# Recognizing an exposed sheet on a GpU family protein

A binder that covers exposed β-strands must accommodate nonpolar side chains, charged side chains and backbone groups at once, and any polar group it buries needs a partner to replace water. A site on the GpU family protein of Plesiomonas shigelloides posed this problem for a helical minibinder of 68 residues.

Target sequence: MAQYVFGDFLFSERDDSPLYSLSRSADGGWIEVELLNRLPMQQQTGRKLDQITLRGLWFGSKGQQSYDKLLAIREEGKPRTLVRSDGTNLGRFTLVSIDFQGDRMVHNGICMVQEIALTLKEFSDPNIKKQERNNASHQNASG

Starting binder sequence: SFEELMEELAEEFKKEFESLSERKQRLLKFQMRRAMRFLKEQGFDENSPEFKDLMREFFRFFLRKFSR

Predicted starting complex, target first:
């Protein structure tokens, strides 16, 4: 069963690419504003783009193949939709970096387990207006 | 059998395994099932001492990974 889908790339036990962790960093973009003779106040300058970190433990040559596919995705540089298995659309993200460690358990020159960490950064649609940005419902009226 | 091997490994590393939360214990078992499938796909004989040694190495690896 797929856990998440990133564009056309599946994270799943069936495809030997399961994740064990997803974390999301969300920042509201607040700063402190100094006030004369008063405690500082916060002022929101605009929310920051979210960052998602995905972590997996992948085995052998299949893990290597999945890593190669992800390298191609990062090289392509196009934002992709991240969808959870329950159908939840988490947003559009660009694959910013891939950390790959394959030397922690080696047998006869074969990396038995590989640790993968992917960093995804939220992609801000450069469309005309952000509040008209939607899943699909109104886009046909505009396009 | 996977269940027998997991019982043996969980007993061998009882202290470390029992220190994990139930969620992490289930996660470790999930990874061990994947490791077993992987080793079989690589051609290891599941009755061999080598297979058991590798499964033990995986078990230790996942224990360290999921311990805080």
């Amino acid at each position: 069963m797929a856990q998440y889908v990133f564009g056309d790339f599946l994270f799943s036990e069936r495809d030997d690419s399961p994740l064990y962790s997803l974390s999301r960093s969300a920042d509201g973009g607040w700063i402190e504003v100094e006030l004369l003779n008063r405690l500082p106040m916060q002022q929101q300058t605009g929310r920051k783009l979210d960052q998602i970190t995905l972590r997996g433990l992948w085995f052998g040559s299949k893990g290597q193949q999945s890593y190669d596919k992800l390298l191609a995705i990062r090289e392509e540089g196009k934002p992709r939709t991240l969808v959870r298995s329950d159908g939840t659309n988490l947003g559009r993200f660009t694959l910013v970096s891939i950390d790959f460690q394959g030397d922690r358990m080696v047998h006869n020159g074969i990396c038995m387990v590989q640790e993968i960490a992917l960093t995804l950064k939220e992609f801000s649609d450069p469309n005309i207006k952000k509040q008209e940005r939607n899943n699909a419902s109104h886009q046909n009226a505009s396009g | 059998s996977f269940e027998e091997l997991m019982e043996e490994l969980a007993e061998e590393f009882k202290k470390e395994f029992e220190s994990l939360s139930e969620r992490k214990q289930r996660l470790l078992k999930f990874q061990m099932r994947r490791a077993m499938r992987f080793l079989k796909e690589q051609g290891f004989d599941e009755n061999s001492p080598e297979f058991k040694d590798l499964m033990r190495e995986f078990f230790r690896f996942f224990l360290r990974k999921f311990s805080r």

All structures and changes in binding described here came from computation, not experiment.

The target's strands presented Tyr20, Leu57, Phe59, Met105, Met112 and Val113, along with the polar His107 and Glu115, while its loops supplied Glu13, Pro18, Gly60 and Asp103. The binder met this surface mainly with helices 3 and 4. Every edit was made in the binder, and each mutant was built on, and compared with, the best design so far.

## Helix 3 and the surface around target Phe59

Changing phenylalanine 30 to histidine, in helix 3, improved the modelled interface. The phenyl ring had rested against target Glu13 and Pro18. Histidine gave up the proline but stayed against the glutamate and formed a hydrogen bond with it, while binder Arg37 lost its salt bridge to the same residue. A ring able to donate a hydrogen bond probably suited the carboxylate better than a hydrocarbon did. His30 was carried forward.

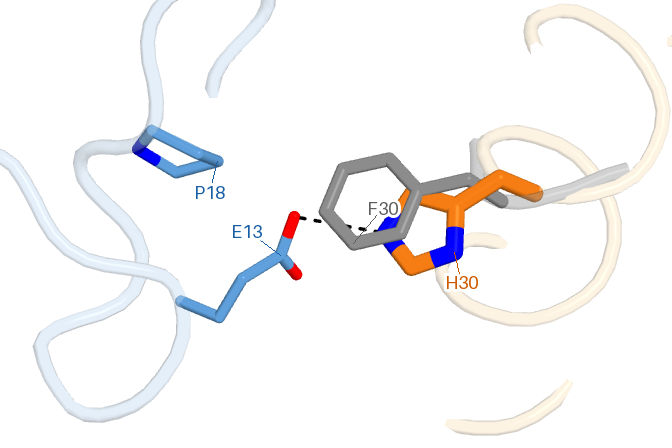
Phenylalanine 30 to histidine beside target Glu13 and Pro18, with the old side chain gray, the new one orange and target residues blue. These views use one predicted model apiece and draw its polar contacts as dashes; the text goes by what most predictions agree on, which may be fewer bonds.

A mutant combining arginine 34 to phenylalanine in helix 3 with phenylalanine 58 to isoleucine in helix 4 was predicted to bind far worse. Binder Arg34 had lain along target Pro18 and Phe59 and hydrogen bonded to the backbone of target Leu57, and binder Phe58 had covered target Phe59, Met105 and Val113. The mutant could not be placed reliably on the target, so its contacts were unknown and neither edit could be singled out.

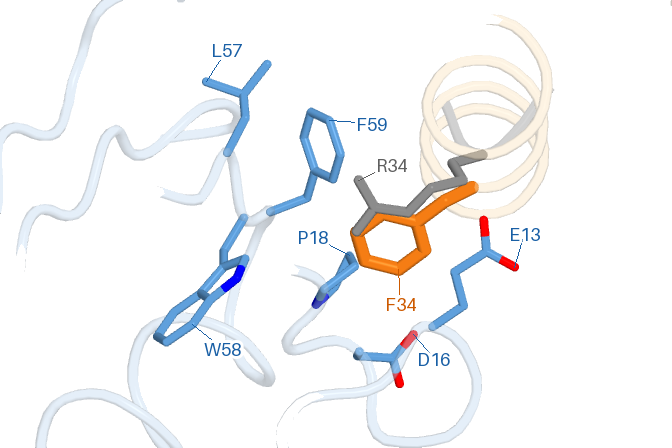
Arginine 34 to phenylalanine, with target Glu13, Pro18, Leu57 and Phe59.

With alanine 35 to isoleucine, in helix 3, the modelled interface deteriorated. Alanine had only grazed target Phe59, whereas isoleucine packed against it. However, binder Phe58 lost that same ring, binder Leu54 left target Met112, and binder Glu50 lost its hydrogen bond to target His107. The branched side chain seemed to gain its contact by crowding others out.

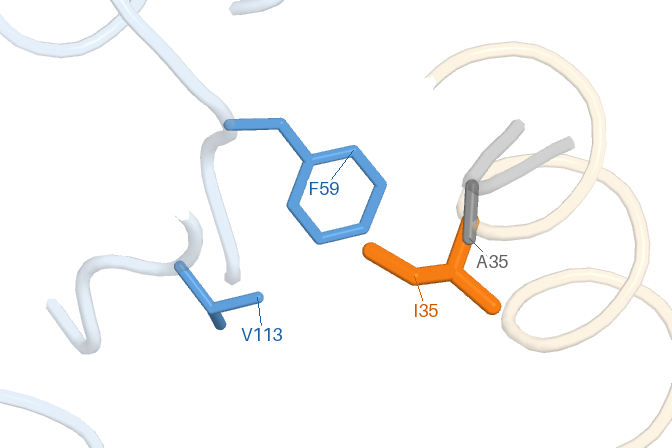
Alanine 35 to isoleucine near target Phe59 and Val113.

## Helix 4 and the strands bearing target Met105 and Val113

Phenylalanine 44 to aspartate, in the loop before helix 4, was paired with phenylalanine 58 to histidine, and predicted binding became much weaker. Binder Phe44 had leaned on target His107, but aspartate merely brushed target Ile110. Histidine at 58 retained target Met105 while losing Phe59 and Val113. Both edits put polar groups where phenyl rings had packed, a plausible cost that could not be divided between them.

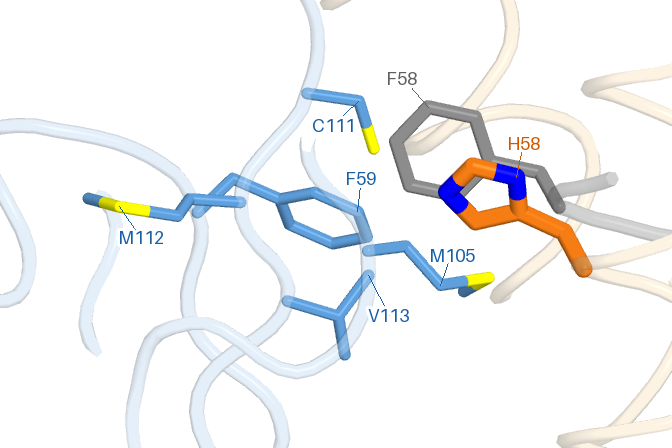
Phenylalanine 58 to histidine among target Phe59, Met105, Met112 and Val113.

The single edit of phenylalanine 58 to tryptophan was predicted to bind worse. The indole reached the same target residues, Phe59, Met105 and Val113, but its neighbors rearranged. Binder Leu54 lost target Met112, and binder Phe61 exchanged target Glu115 for Asp103 and Met105. The space may have fitted a phenyl ring too closely to take a larger one without disturbance.

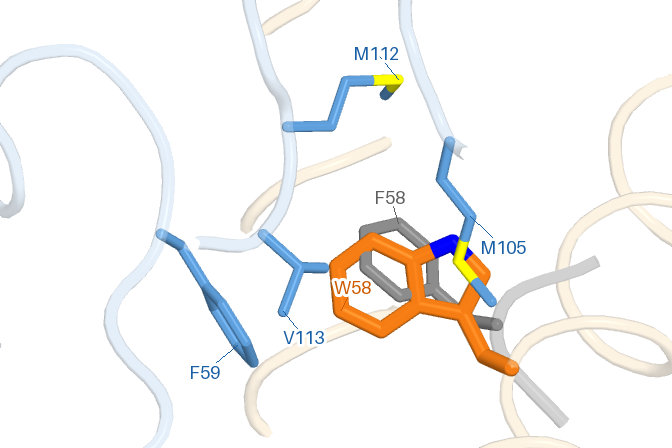
Phenylalanine 58 to tryptophan, with target Phe59, Met105, Met112 and Val113.

One turn along helix 4, phenylalanine 61 to leucine left predicted binding about the same. The ring had spanned target Leu57, Val113 and Glu115, while leucine settled against target Asp103. Binder Glu50 and Leu54 lost target His107, but binder Gln31 and Ala35 gained packing on target Leu57 and Phe59, respectively, perhaps in compensation. The edit was not retained.

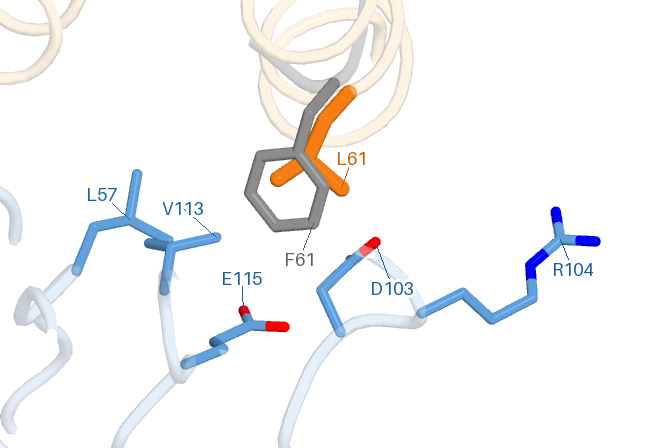
Phenylalanine 61 to leucine near target Leu57, Asp103, Val113 and Glu115.

## Helix 3 along target Leu57 to Gly60

Together, histidine 30 to glutamine and phenylalanine 38 to leucine gave a mutant predicted to bind far more weakly. The edits removed the imidazole that had bonded to target Glu13 and the ring that had covered target Phe59, Gly60 and Met112. No trustworthy arrangement of the complex emerged, leaving each edit's share unresolved.

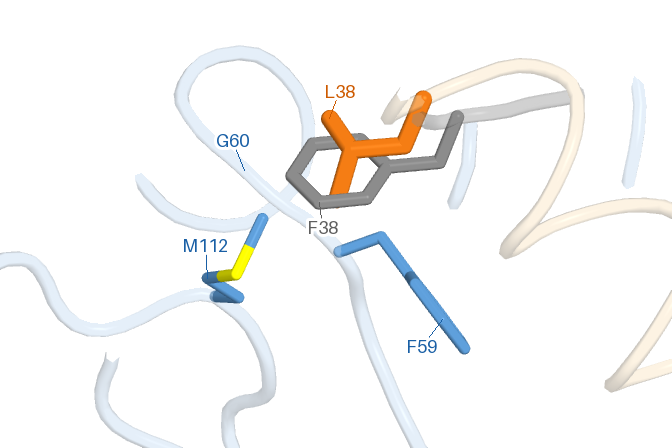
Phenylalanine 38 to leucine, one edit of the pair, with target Phe59, Gly60 and Met112.

Arginine 34 to tyrosine made the modelled interface deteriorate. Tyrosine kept target Pro18 and Phe59, added target Asp16 and Trp58, and bonded to the target backbone at Phe59 instead of Leu57. Elsewhere, binder His30 lost its hydrogen bond to target Glu13, and binder Lys65 approached the similarly charged target Arg104. Broader local packing apparently did not repay these disturbances.

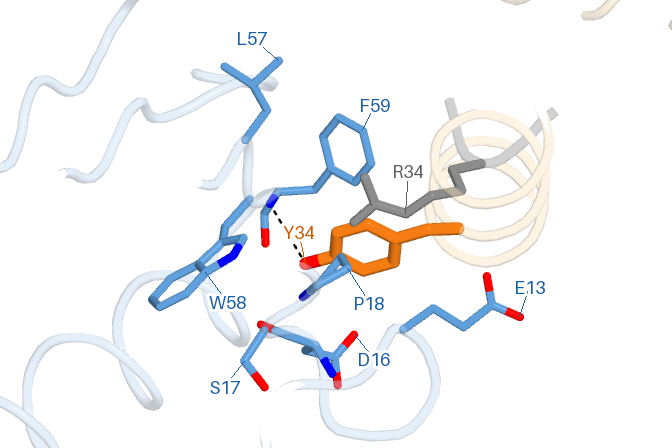
Arginine 34 to tyrosine among target Asp16, Pro18, Leu57, Trp58 and Phe59.

For arginine 34 to glutamine, the predicted loss of binding was large. Glutamine touched target Asp16 and Phe59 and bonded to the backbone of target Glu13, giving up arginine's contacts with target Pro18 and Leu57. As in the tyrosine mutant, binder Gln31 took up a bond to the target Leu57 backbone, without rescuing the design. Arginine probably offered a combination that neither replacement had: a long stem for packing and a positive hydrogen-bonding tip near an acidic loop.

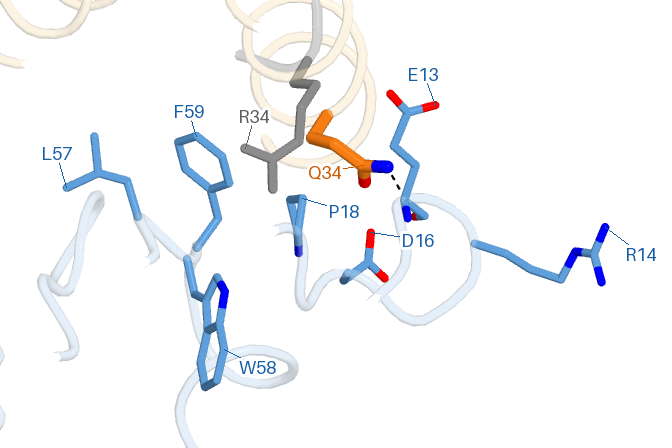
Arginine 34 to glutamine, with target Glu13, Asp16, Pro18, Leu57 and Phe59.

On its own, phenylalanine 38 to leucine was predicted to bind much worse. Leucine still met target Phe59 and Met112 but no longer reached Gly60, and binder Leu54 lost target Met112. Glycine leaves the backbone exposed, and a flat ring could plausibly cover it better than a short, branched chain. This edit was thus sufficient for a large loss even with binder His30 intact.

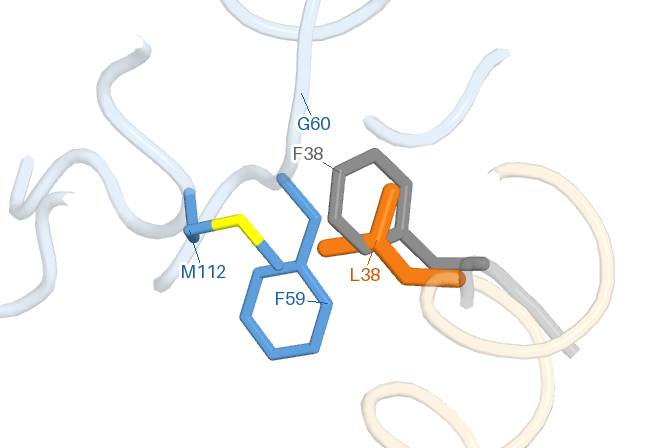
Phenylalanine 38 to leucine as a single edit beside target Phe59, Gly60 and Met112.

## The middle of helix 4

The modelled interface deteriorated after the edit of glutamate 57 to methionine. Both side chains lay against target Met105, so the more hydrophobic one found no new partner, and binder Leu54 parted from target Met112. These small differences did not clearly explain the result.

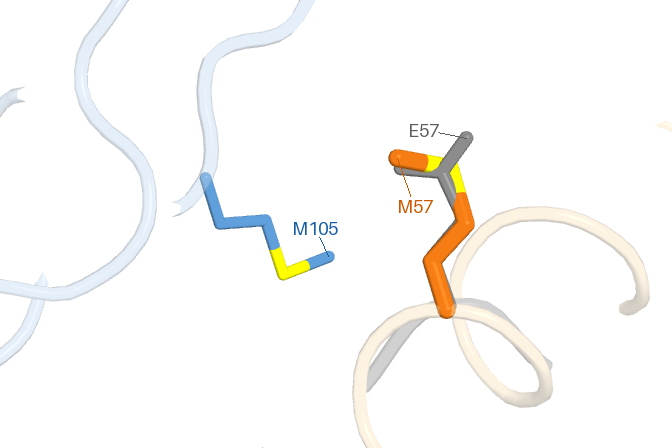
Glutamate 57 to methionine next to target Met105.

Phenylalanine 62 to methionine sharply weakened predicted binding. The ring had bridged target Leu57 and Phe59, whereas methionine held only Phe59. Binder Phe66 also lost target Leu57, and new packing by binder Ala35 and Leu39 did not compensate. A flexible chain seemed a poor substitute for a rigid ring across this nonpolar patch.

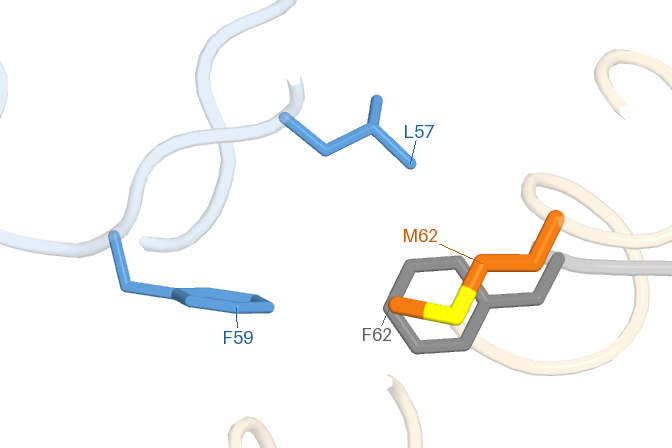
Phenylalanine 62 to methionine, with target Leu57 and Phe59.

The mutant carrying glutamate 57 to arginine was predicted to bind more tightly. Arginine preserved the packing on target Met105 and added a hydrogen bond to the backbone of target Val106. Methionine had also removed the negative charge, without benefit, so the gain more likely came from arginine's positive tip, which can donate to a backbone carbonyl. Arg57 joined His30 in the best design so far.

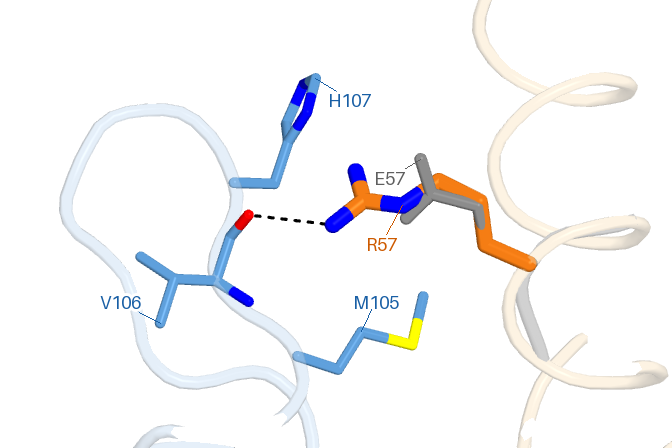
Glutamate 57 to arginine beside target Met105, Val106 and His107.

## Across the sheet, from target His107 to Tyr20

When alanine 35 to serine accompanied glutamate 50 to valine, the modelled interface deteriorated greatly. Binder Ala35 by now packed against target Phe59, and serine did likewise. In helix 4, Glu50 had both packed against and hydrogen bonded to target His107, which valine scarcely reached. Binder Lys65 also lost target Tyr20. The missing bond, a hydroxyl placed against a nonpolar ring, or both could have been responsible.

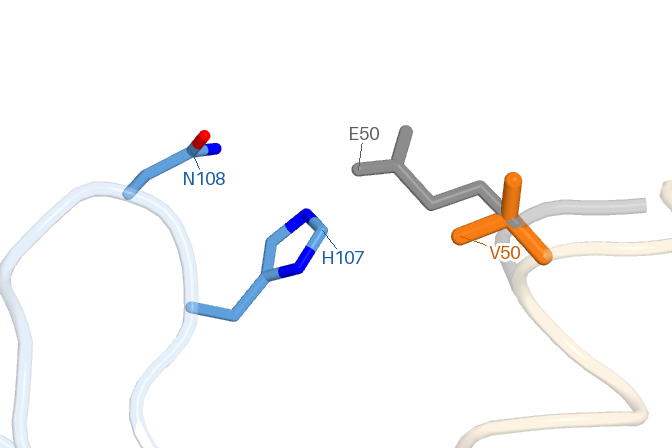
Glutamate 50 to valine near target His107 and Asn108.

Arginine 34 to asparagine, combined with phenylalanine 38 to alanine, was predicted to bind far worse. Binder Arg34 had by then added a salt bridge with target Glu13 to its earlier contacts, and binder Phe38 still covered target Phe59, Gly60 and Met112. Shortening both left no dependable model of the complex, in keeping with the losses from single edits at these positions.

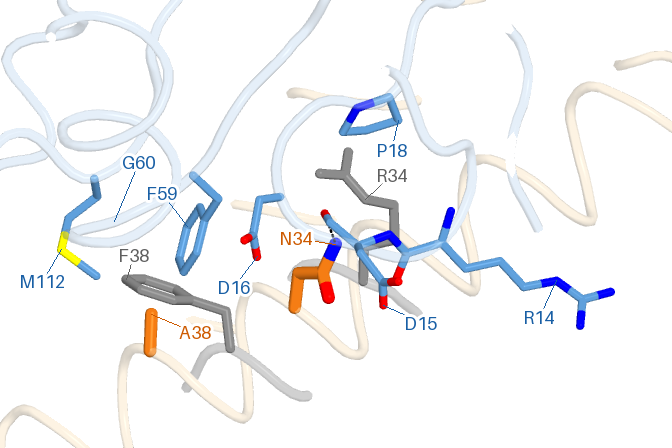
Arginine 34 to asparagine and phenylalanine 38 to alanine, with target Pro18, Phe59, Gly60 and Met112.

Serine 19 to alanine in helix 2, together with lysine 65 to valine in helix 4, improved the modelled interface. Neither residue at 19 made lasting contact with the target. Valine kept lysine's packing against target Tyr20, Leu57 and Glu115, though not its salt bridge to Glu115. Binder Arg57 gained a hydrogen bond to target His107 and binder Arg64 a salt bridge to target Asp103, while binder Arg34 lost its bridge to target Glu13. Valine may have suited the partly nonpolar surface, and alanine may have steadied its helix, but their effects were not separated. Both were carried forward.

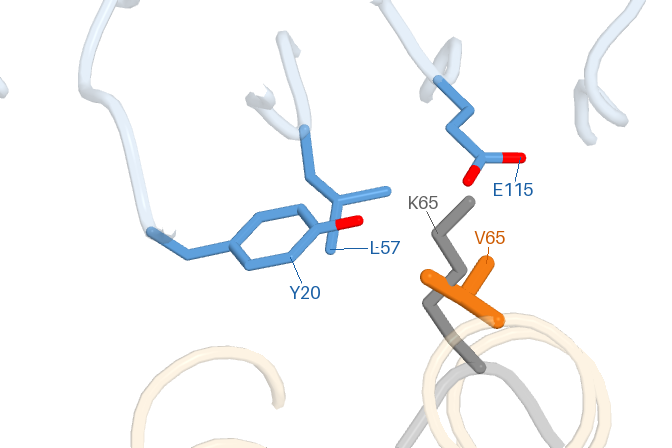
Lysine 65 to valine among target Tyr20, Leu57 and Glu115.

With phenylalanine 62 to tryptophan, the design was predicted to bind much more weakly. The side chain moved from target Leu57 and Phe59 to target Tyr20 and Leu57, and the whole binder shifted. Binder Gln31, Ala35 and Leu54 lost target Leu57, Phe59 and His107, respectively. Taken with the methionine mutant, this suggested that position 62 depended on phenylalanine's shape as well as its hydrophobicity.

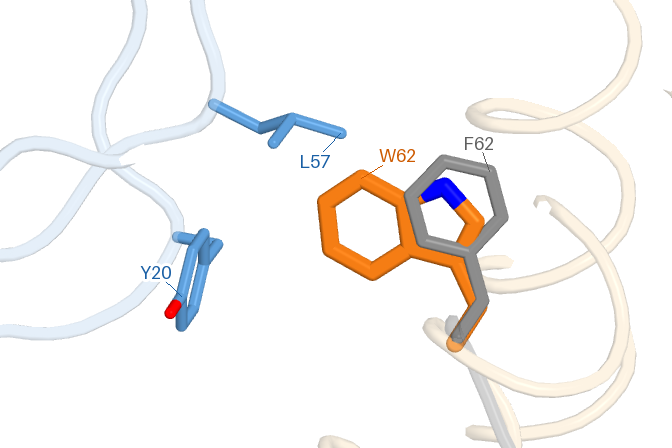
Phenylalanine 62 to tryptophan near target Tyr20 and Leu57, with the old binder laid onto the new pose.

Glutamine 42 to glutamate, in helix 3, left the modelled interface essentially unchanged. Neither side chain engaged the target consistently, so the added charge probably remained in water. The edit was not kept.

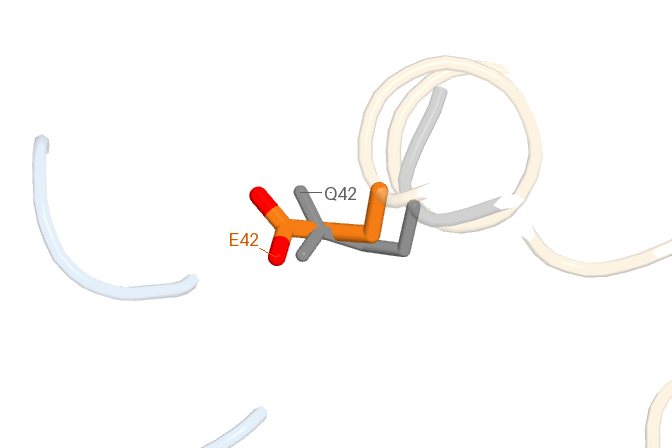
Glutamine 42 to glutamate, with no target residue close enough to be drawn.

## The interface as a whole

The best design overall combined phenylalanine 30 to histidine, glutamate 57 to arginine, serine 19 to alanine and lysine 65 to valine. It was predicted to bind far better than the starting design, and its interface was modelled with confidence.

Final binder sequence: SFEELMEELAEEFKKEFEALSERKQRLLKHQMRRAMRFLKEQGFDENSPEFKDLMRRFFRFFLRVFSR

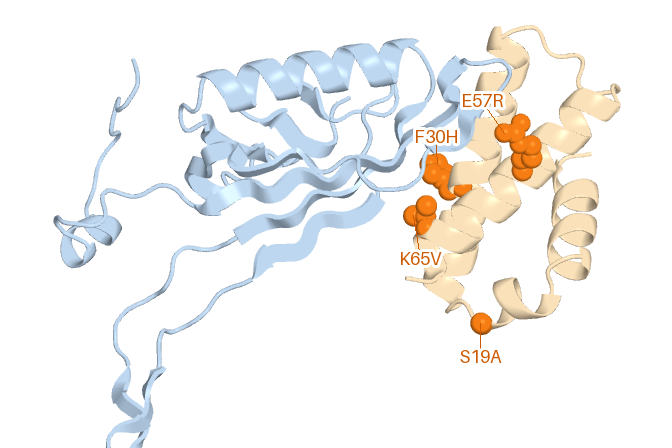
The final complex, with the target pale blue, the binder pale orange and side chains that differ from the start as orange spheres.

The predictions favored a core of phenylalanines at binder positions 38, 58 and 62, surrounding target Phe59 and extending to target Leu57, Gly60, Met105, Met112 and Val113. Beside them, a small alanine at 35 was preferred. Binder position 61 tolerated leucine, and position 42 tolerated a negative charge.

Around that core, they favored hydrogen-bond donors with the reach to meet particular partners: histidine at 30 for target Glu13, arginine at 34 for the backbone of target Leu57, and arginine at 57 for the backbone of target Val106. Glutamate at 50, facing target His107, and valine at 65, beside target Tyr20, were supported only by paired edits, as was alanine at 19 outside the interface. The changes to avoid, by these predictions, were shrinking or enlarging the core rings, making them flexible, adding bulk at 35 and replacing the arginine at 34, even with a side chain that touched more of the target.